# Editing a minibinder against a DUF4251 domain-containing protein

A tyrosine stands on one strand of the target site, offering both an aromatic face and a hydroxyl group. The target is a DUF4251 domain-containing protein from Paracoccaceae, and its designed partner is a 65-residue minibinder with three helices.

Target sequence: MNFKKLSLISALALGLAGCNAETQQAMKDGLRSGTALERIAASGSFVVKSEQHLVERSKAQVMSALEDFSSRCLSVSVKYGRFPGDAATQIDYVPIFTNEDGTTRHVLFRKFGGHSTFVLGKGGKGFNAAVSTRIEPVNASSTKLTIAATVGLSSYVKTLVAATRGESIVCPKLP

Starting binder: MSELDRQFAEAYEALESYVRQITGLNPDADVDSDEFQDAAETDPEARRLFEAYLDLQDRVLEQFA

Predicted complex (target, then binder):
Amino acid sequence: MNFKKLSLISALALGLAGCNAETQQAMKDGLRSGTALERIAASGSFVVKSEQHLVERSKAQVMSALEDFSSRCLSVSVKYGRFPGDAATQIDYVPIFTNEDGTTRHVLFRKFGGHSTFVLGKGGKGFNAAVSTRIEPVNASSTKLTIAATVGLSSYVKTLVAATRGESIVCPKLP
Amino acid sequence: MSELDRQFAEAYEALESYVRQITGLNPDADVDSDEFQDAAETDPEARRLFEAYLDLQDRVLEQFA
């Protein structure tokens, strides 16, 4: 068994301890990690944007805030239909802390499901990173966030940043 | 830029333009994910454009998998 690959899966599985077997399998089927999303942002792609924030709170405070944000607002399903009478596209979100190469990330994973007639074949693709927040201490009282986000998730990113600063938040809409 | 990237950019522009049109926002107003989501919940054309945008977004991201 490959320890590095299992370590990534194990880090995700630790965040999945309360998830059913279907969700755990969908996480294993995913192809895009938080690190991969960061590489896409760095490539100059239109679909992933990067931004950085300095937060005047410790890494522990930031992570605690993100745990609260995740439990209150995330792990949702959204359904969209193309036309009246069509089976809807279902989008599931799962927020997970990961630790890849010694770097802590909070990653919002997204899985497409629903009717298999979509050209992209969204059913069966597994959970893939939609937003990756790299969490790096600058010193004991400040933390840098480096956020790679799929376009269309600006409300989520704004709310995540506000949460890490200890601001009062309203749960974001997820597309 | 690949053809798929171009298709995504066109889908995003079409979605943004349509949502701006139906909400009456001036050209300088920001239209972002909240406006897209709200429109898609209540307007069938906005929903169609939003779903096309999401489909193309995922296809572009798969190029990097």
């Amino acid at each position: 068994m490959n320890f590095k690959k299992l370590s990534l899966i194990s880090a995700l599985a630790l965040g999945l301890a309360g998830c059913n077997a279907e969700t755990q399998q969908a996480m294993k089927d995913g192809l895009r990690s938080g690190t991969a999303l960061e590489r896409i942002a760095a490539s100059g792609s239109f679909v992933v944007k990067s931004e950085q924030h300095l937060v005047e709170r410790s890494k522990a405070q930031v992570m605690s805030a993100l745990e609260d944000f995740s439990s209150r607002c995330l792990s949702v399903s959204v359904k969209y239909g193309r036309f009246p009478g069509d089976a809807a596209t279902q989008i599931d979100y799962v927020p997970i802390f990961t630790n890849e190469d010694g770097t802590t990330r909070h990653v919002l994973f997204r899985k497409f499901g629903g009717h298999s007639t979509f050209v992209l074949g969204k059913g069966g693709k597994g959970f893939n990173a939609a937003v990756s927040t790299r969490i790096e201490p600058v010193n004991a009282s400040s933390t840098k966030l480096t956020i790679a986000a799929t376009v269309g998730l600006s409300s989520y990113v704004k709310t995540l940043v506000a949460a890490t600063r200890g601001e009062s938040i309203v749960c974001p809409k997820l597309p | 830029m690949s053809e798929l990237d171009r298709q995504f950019a066109e889908a995003y522009e079409a979605l943004e333009s349509y949502v701006r049109q139906i909400t009456g926002l001036n050209p300088d107003a920001d239209v972002d994910s909240d406006e897209f989501q709200d429109a898609a919940e209540t307007d069938p054309e906005a929903r169609r454009l939003f779903e096309a945008y999401l489909d193309l977004q995922d296809r572009v991201l798969e190029q990097f998998a």

Every structure and outcome here is computed rather than measured, with each effect judged from a predicted interface. All edits are to the binder, and each candidate is built on the best design so far and compared with it. Only improvements are carried forward.

## E62L

Binder E62, on helix 3, only grazes target K125. Does E62L strengthen, weaken or preserve binding?

It preserves binding, by this prediction. The leucine cannot be placed reliably, but the glutamate's charge seems dispensable in the starting design.

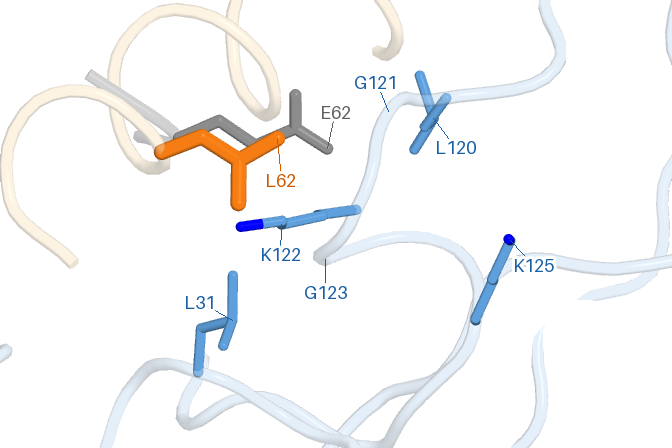
E62L near target L120 and K125, with the old side chain gray, the new one orange and target residues blue. The close-ups each come from a single predicted structure, whose polar contacts are dashed; some don't hold up in repeat predictions, and the text doesn't count them.

## Q37W

Binder Q37, on helix 2, rests against target Y80 and K173. Does Q37W leave binding better or worse?

Neither; predicted binding looks about equal. Tryptophan could in principle stack on a tyrosine or lysine, but its position here is uncertain.

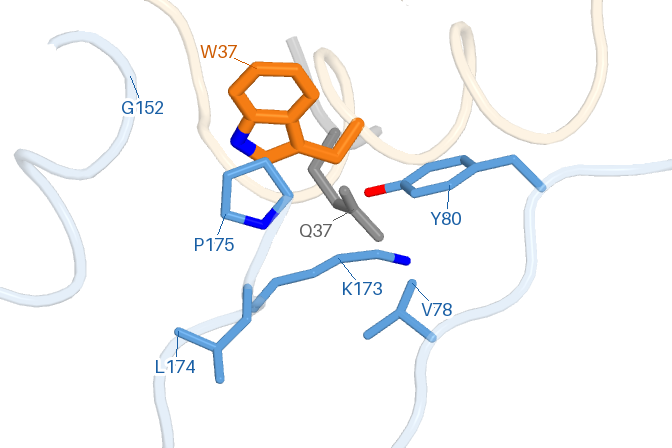
Q37W with target Y80, K173 and P175.

## D34Q

Binder D34, on helix 2, brushes target S155 and K173. Is D34Q likely to reinforce the interaction?

No, the prediction leaves it as is. The glutamine lies against target K173, while binder M1 loses contact with target F46. The starting design stays.

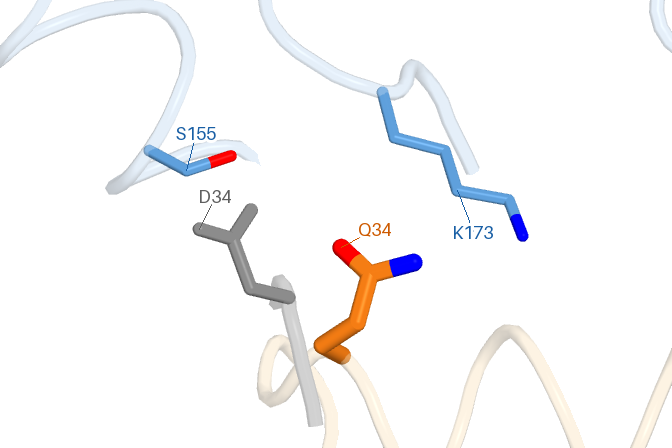
D34Q beside target S155 and K173.

## L61A

Binder L61, on helix 3, nestles among target R32, I40 and V47. Would switching to L61A improve the design?

No, it is a predicted setback. No dependable pose emerges, but alanine's methyl group is probably too small to cover this largely nonpolar patch.

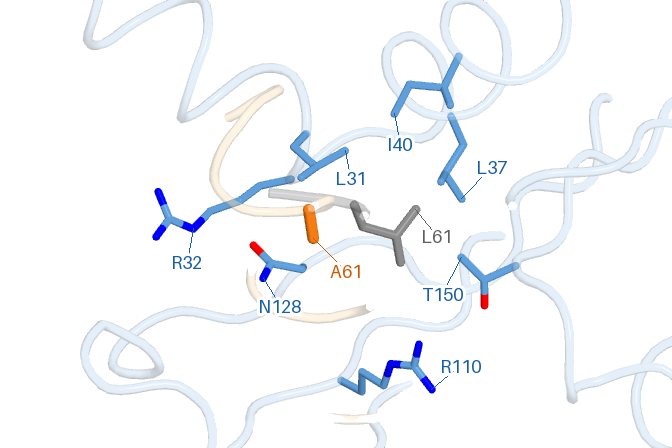
L61A among target R32, L37 and I40.

## D58W/L61E

On helix 3, binder D58 meets target F112, and binder L61 meets target R32, I40 and V47. Would D58W/L61E help or hurt?

It is predicted to hurt. The pose is unresolved, and either the tryptophan's bulk or the new charge at position 61 could be responsible.

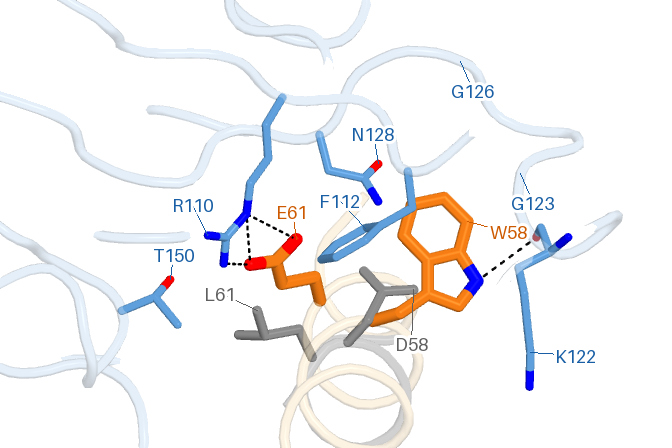
D58W/L61E with target R110, F112, N128 and T150.

## R59V

Binder R59, on helix 3, has only glancing contact with target V119. Does R59V strengthen, weaken or preserve binding?

Modelled binding is preserved. The valine's placement is uncertain, but the result suggests that the long, charged arginine contributes little.

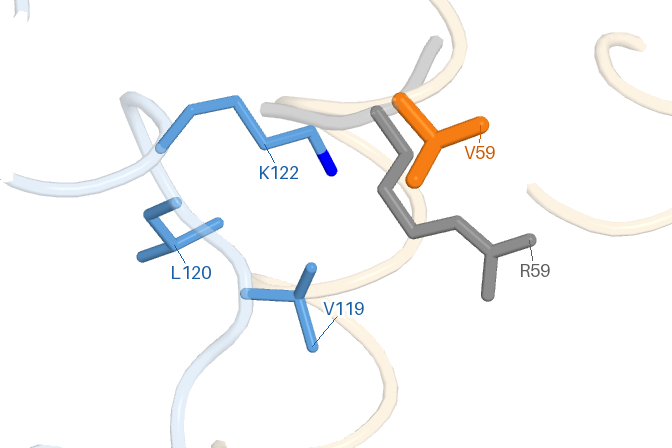
R59V near target V119, L120 and K122.

## L61V

Binder L61 still sits against target R32, I40 and V47. Is binding better or worse with L61V?

Neither, according to the prediction. Valine contacts target L37, I40 and N128, and gains elsewhere include a hydrogen bond from binder D5 to target S45. A smaller branched hydrocarbon apparently suffices.

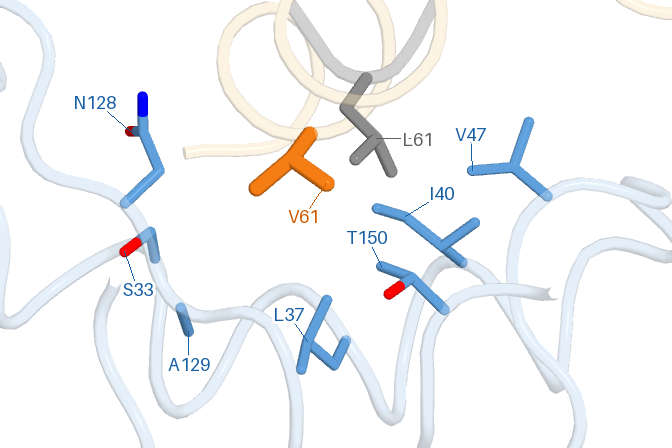
L61V among target L37, I40, V47 and N128.

## L61I

L61I moves the branch point of the side chain facing target R32, I40 and V47. Is that likely to reinforce the interaction?

No, it is expected to stay about the same. Like valine, isoleucine meets target L37, I40 and N128, suggesting that this patch tolerates several branched shapes. Leucine stays.

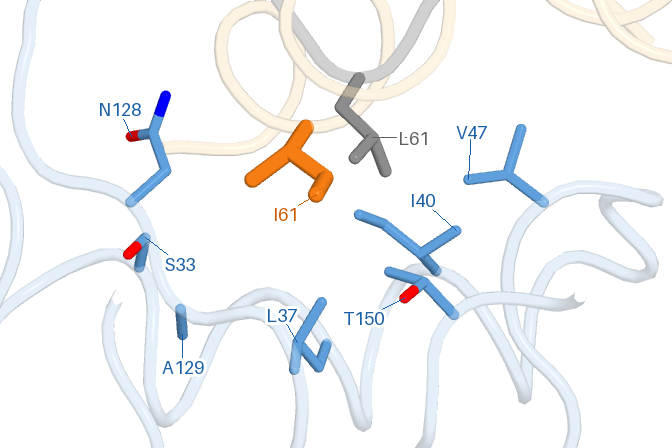
L61I among target L37, I40, V47 and N128.

## E51A

Binder E51, on helix 3, has no consistent target partner in the starting design. Would E51A be an improvement?

No, the prediction makes it a lateral change. The pose is uncertain, though trimming an unengaged side chain plausibly costs little.

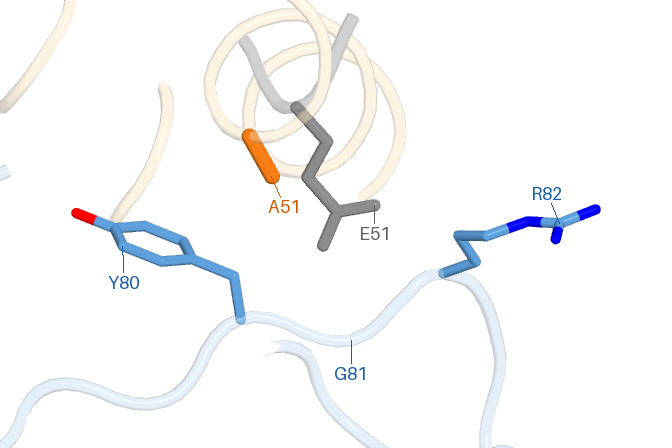
E51A with target Y80, G81 and R82.

## L61E

L61E alone puts a carboxylate where leucine touches target R32, I40 and V47. Would it help or hurt?

It hurts predicted binding, even without D58W. There is no reliable pose, but a charge probably suits this greasy patch poorly because it must give up water to settle there.

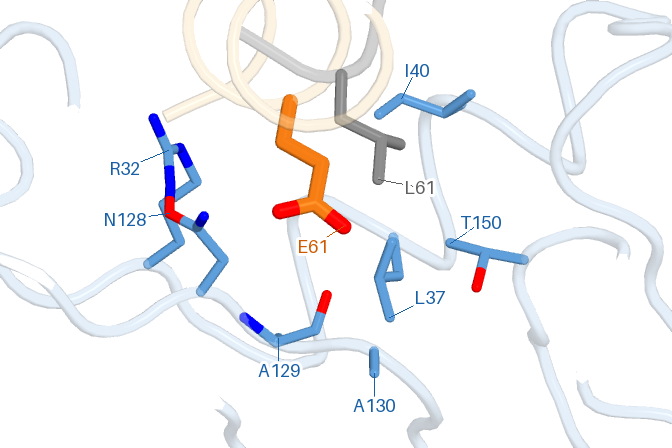
L61E near target R32, L37 and I40.

## R59I/L61D

Binder R59 skims target V119, while binder L61 leans on target R32, I40 and V47. Does R59I/L61D strengthen, weaken or preserve binding?

It weakens binding, by this prediction. The pose is unsettled and neither edit is isolated, though the R59V and L61E results make the aspartate the likelier cause.

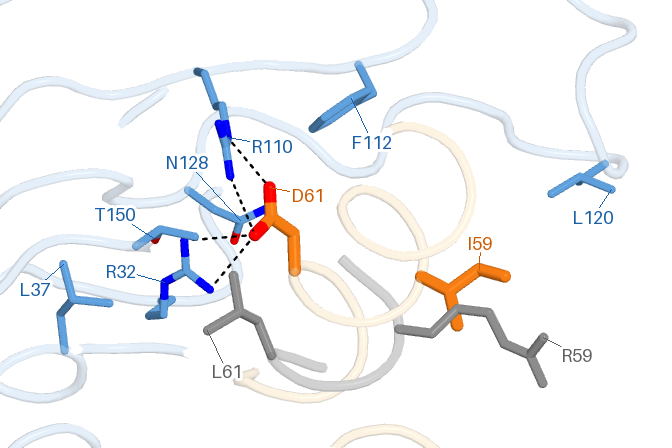
R59I/L61D with target R32, L37, L120 and N128.

## F50L

Binder F50, on helix 3, lies against target Y80 and P175. Does F50L leave binding better or worse?

Better, as modelled, so this becomes the best design so far. Leucine keeps both partners. Binder Y12 gains contact with target G152, and binder Q37 hydrogen-bonds to the backbone of target L174, although binder L61 leaves target R32 and I40. The smaller side chain may let the binder settle differently.

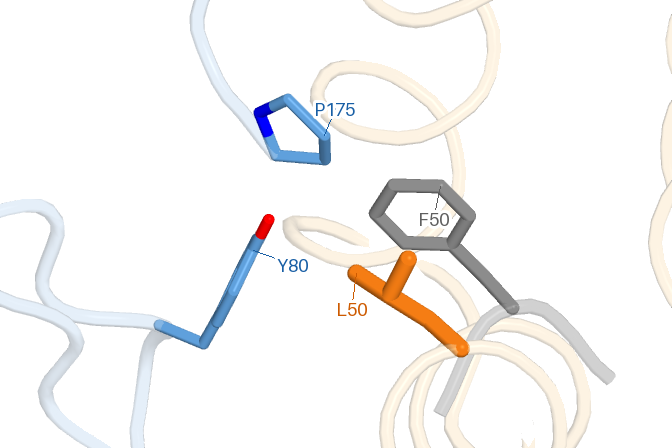
F50L against target Y80 and P175.

## E51D

With F50L in place, binder E51 hydrogen-bonds to target T89 and touches target F112 and F118. Is E51D likely to reinforce the interaction?

No, it is predicted to undermine it. The new pose is uncertain, but aspartate, one carbon shorter, may fall short of target T89. E51A was tolerated in a design that lacked these contacts, so a position's importance can depend on context.

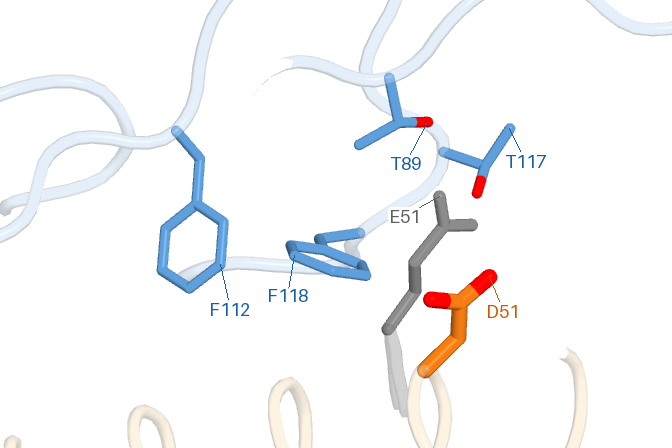
E51D with target T89, F112 and F118.

## Y53L

Binder Y53, on helix 3, hydrogen-bonds to the backbone of target V151. Would switching to Y53L improve the design?

No, it is a computed setback. Leucine only grazes target V151, binder Y12 loses target G152, and contacts from binder D30 and D32 shift. Losing the tyrosine's hydroxyl probably removes an anchor on this target loop.

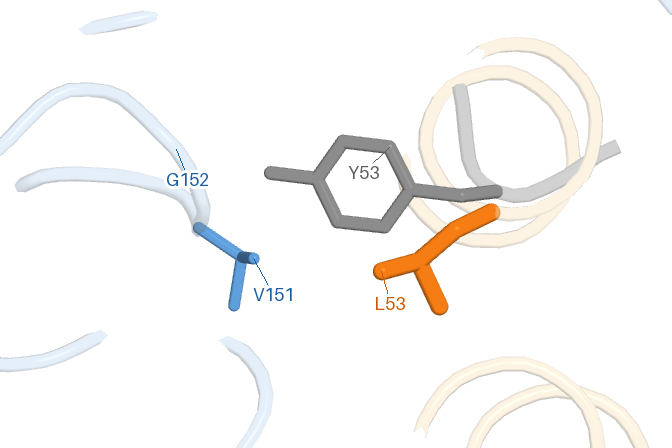
Y53L beside target V151 and G152.

## D43P/F64L

Binder D43, in the loop before helix 3, brushes target F83. Binder F64, at that helix's far end, touches target I40 and hydrogen-bonds through its backbone to target R39. Would D43P/F64L help or hurt?

It is predicted to hurt badly, and no trustworthy pose results. Proline may constrain the loop, or leucine may cover target I40 less well; this candidate cannot separate the two.

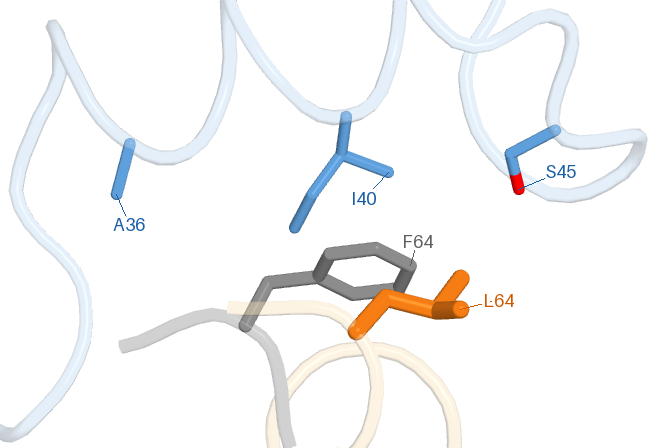
The F64L edit with target A36, I40 and S45.

## D43V

Binder D43 makes only marginal contact with target F83 from its loop. Does D43V strengthen, weaken or preserve binding?

It greatly strengthens predicted binding, and joins F50L in the best design so far. Valine also scarcely reaches target F83, so local contacts do not explain the gain. Elsewhere, binder D30 trades a salt bridge with target K158 for contact with target G152 and hydrogen bonds to target S154, while binder D32 and S33 lose hydrogen bonds. The effect may therefore be indirect.

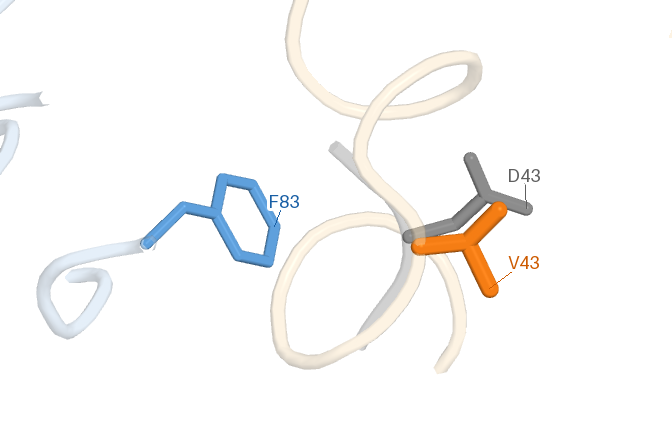
D43V near target F83.

## D30Y

Binder D30, in the loop before helix 2, now touches target G152 and S154. It hydrogen-bonds to that serine's side chain and to the backbone of target L153 and S154. Does D30Y leave binding better or worse?

Far worse, in the prediction. Tyrosine finds no lasting target contact, and binder V31 loses its backbone hydrogen bond with target G152. A compact carboxylate probably fits this cluster of hydrogen-bond donors in a way a bulky ring cannot.

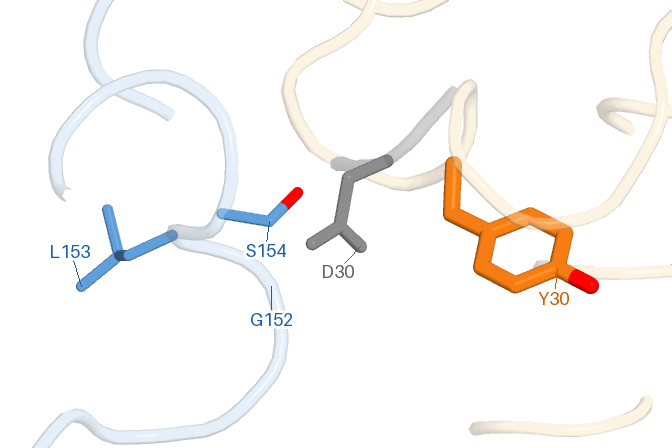
D30Y with target G152, L153 and S154.

## A9F/E16L

On helix 1, binder A9 touches target F46, and binder E16 just reaches target G152. Is A9F/E16L likely to reinforce the interaction?

Yes, the modelled interaction is reinforced, and both edits are carried forward. Neither new side chain holds a steady target contact, but binder Y12 gains a hydrogen bond to the backbone of target G152. Helix 1 may sit more favorably, though neither edit can be credited alone.

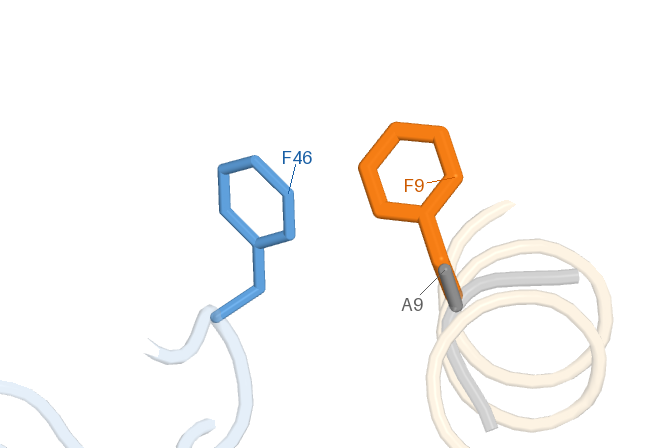
The A9F edit with target F46.

## P44F

Binder P44, at the start of helix 3, rests on target F83. Would switching to P44F improve the design?

No, it is a large predicted setback, and the candidate has no reliable pose. Proline often suits a helix's first turn, and phenylalanine may disturb that turn or crowd target F83.

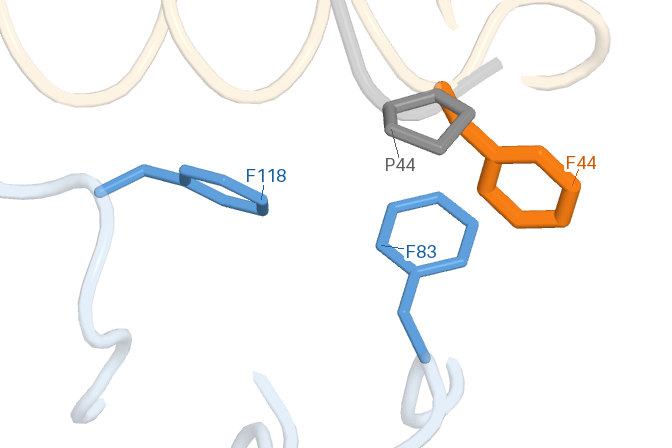
P44F laid onto the earlier design's pose, with target F83 and F118.

## A9F/E16L/D43V/F50L together

The best design overall carries these four edits. Its predicted binding is far better than the starting design's, and its interface is modelled with confidence.

Final binder: MSELDRQFFEAYEALLSYVRQITGLNPDADVDSDEFQDAAETVPEARRLLEAYLDLQDRVLEQFA

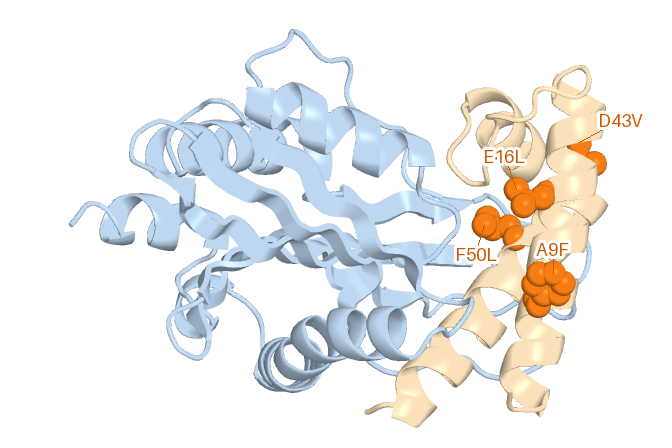
The whole final complex, with the target pale blue, the binder pale orange and the side chains that differ from the start as orange spheres.

## What this target wants from a binder

The predictions favor hydrogen bonds to the target backbone from V151 to Y156. Binder Y12, D30, V31, D32, Y53 and Q57 supply them. The evidence is most direct for aspartate at binder position 30 and tyrosine at 53, where the replacements tried lose those bonds and fare worse.

Around target Y80 and F83, the predictions favor modest nonpolar side chains on the binder: leucine at 50, proline at 44 and valine at 43, the last perhaps acting indirectly. Phenylalanine does less well at both 50 and 44. Binder position 51 is better served by glutamate than aspartate once it engages target T89. On helix 1, binder F9 and L16 are favored as a pair despite lacking steady target contacts.

At binder position 61, tested only in the starting design, leucine, valine and isoleucine serve about equally near target I40. The predictions argue against alanine or an acidic residue there, against the D43P/F64L combination, and against assuming that a larger side chain makes a better interface.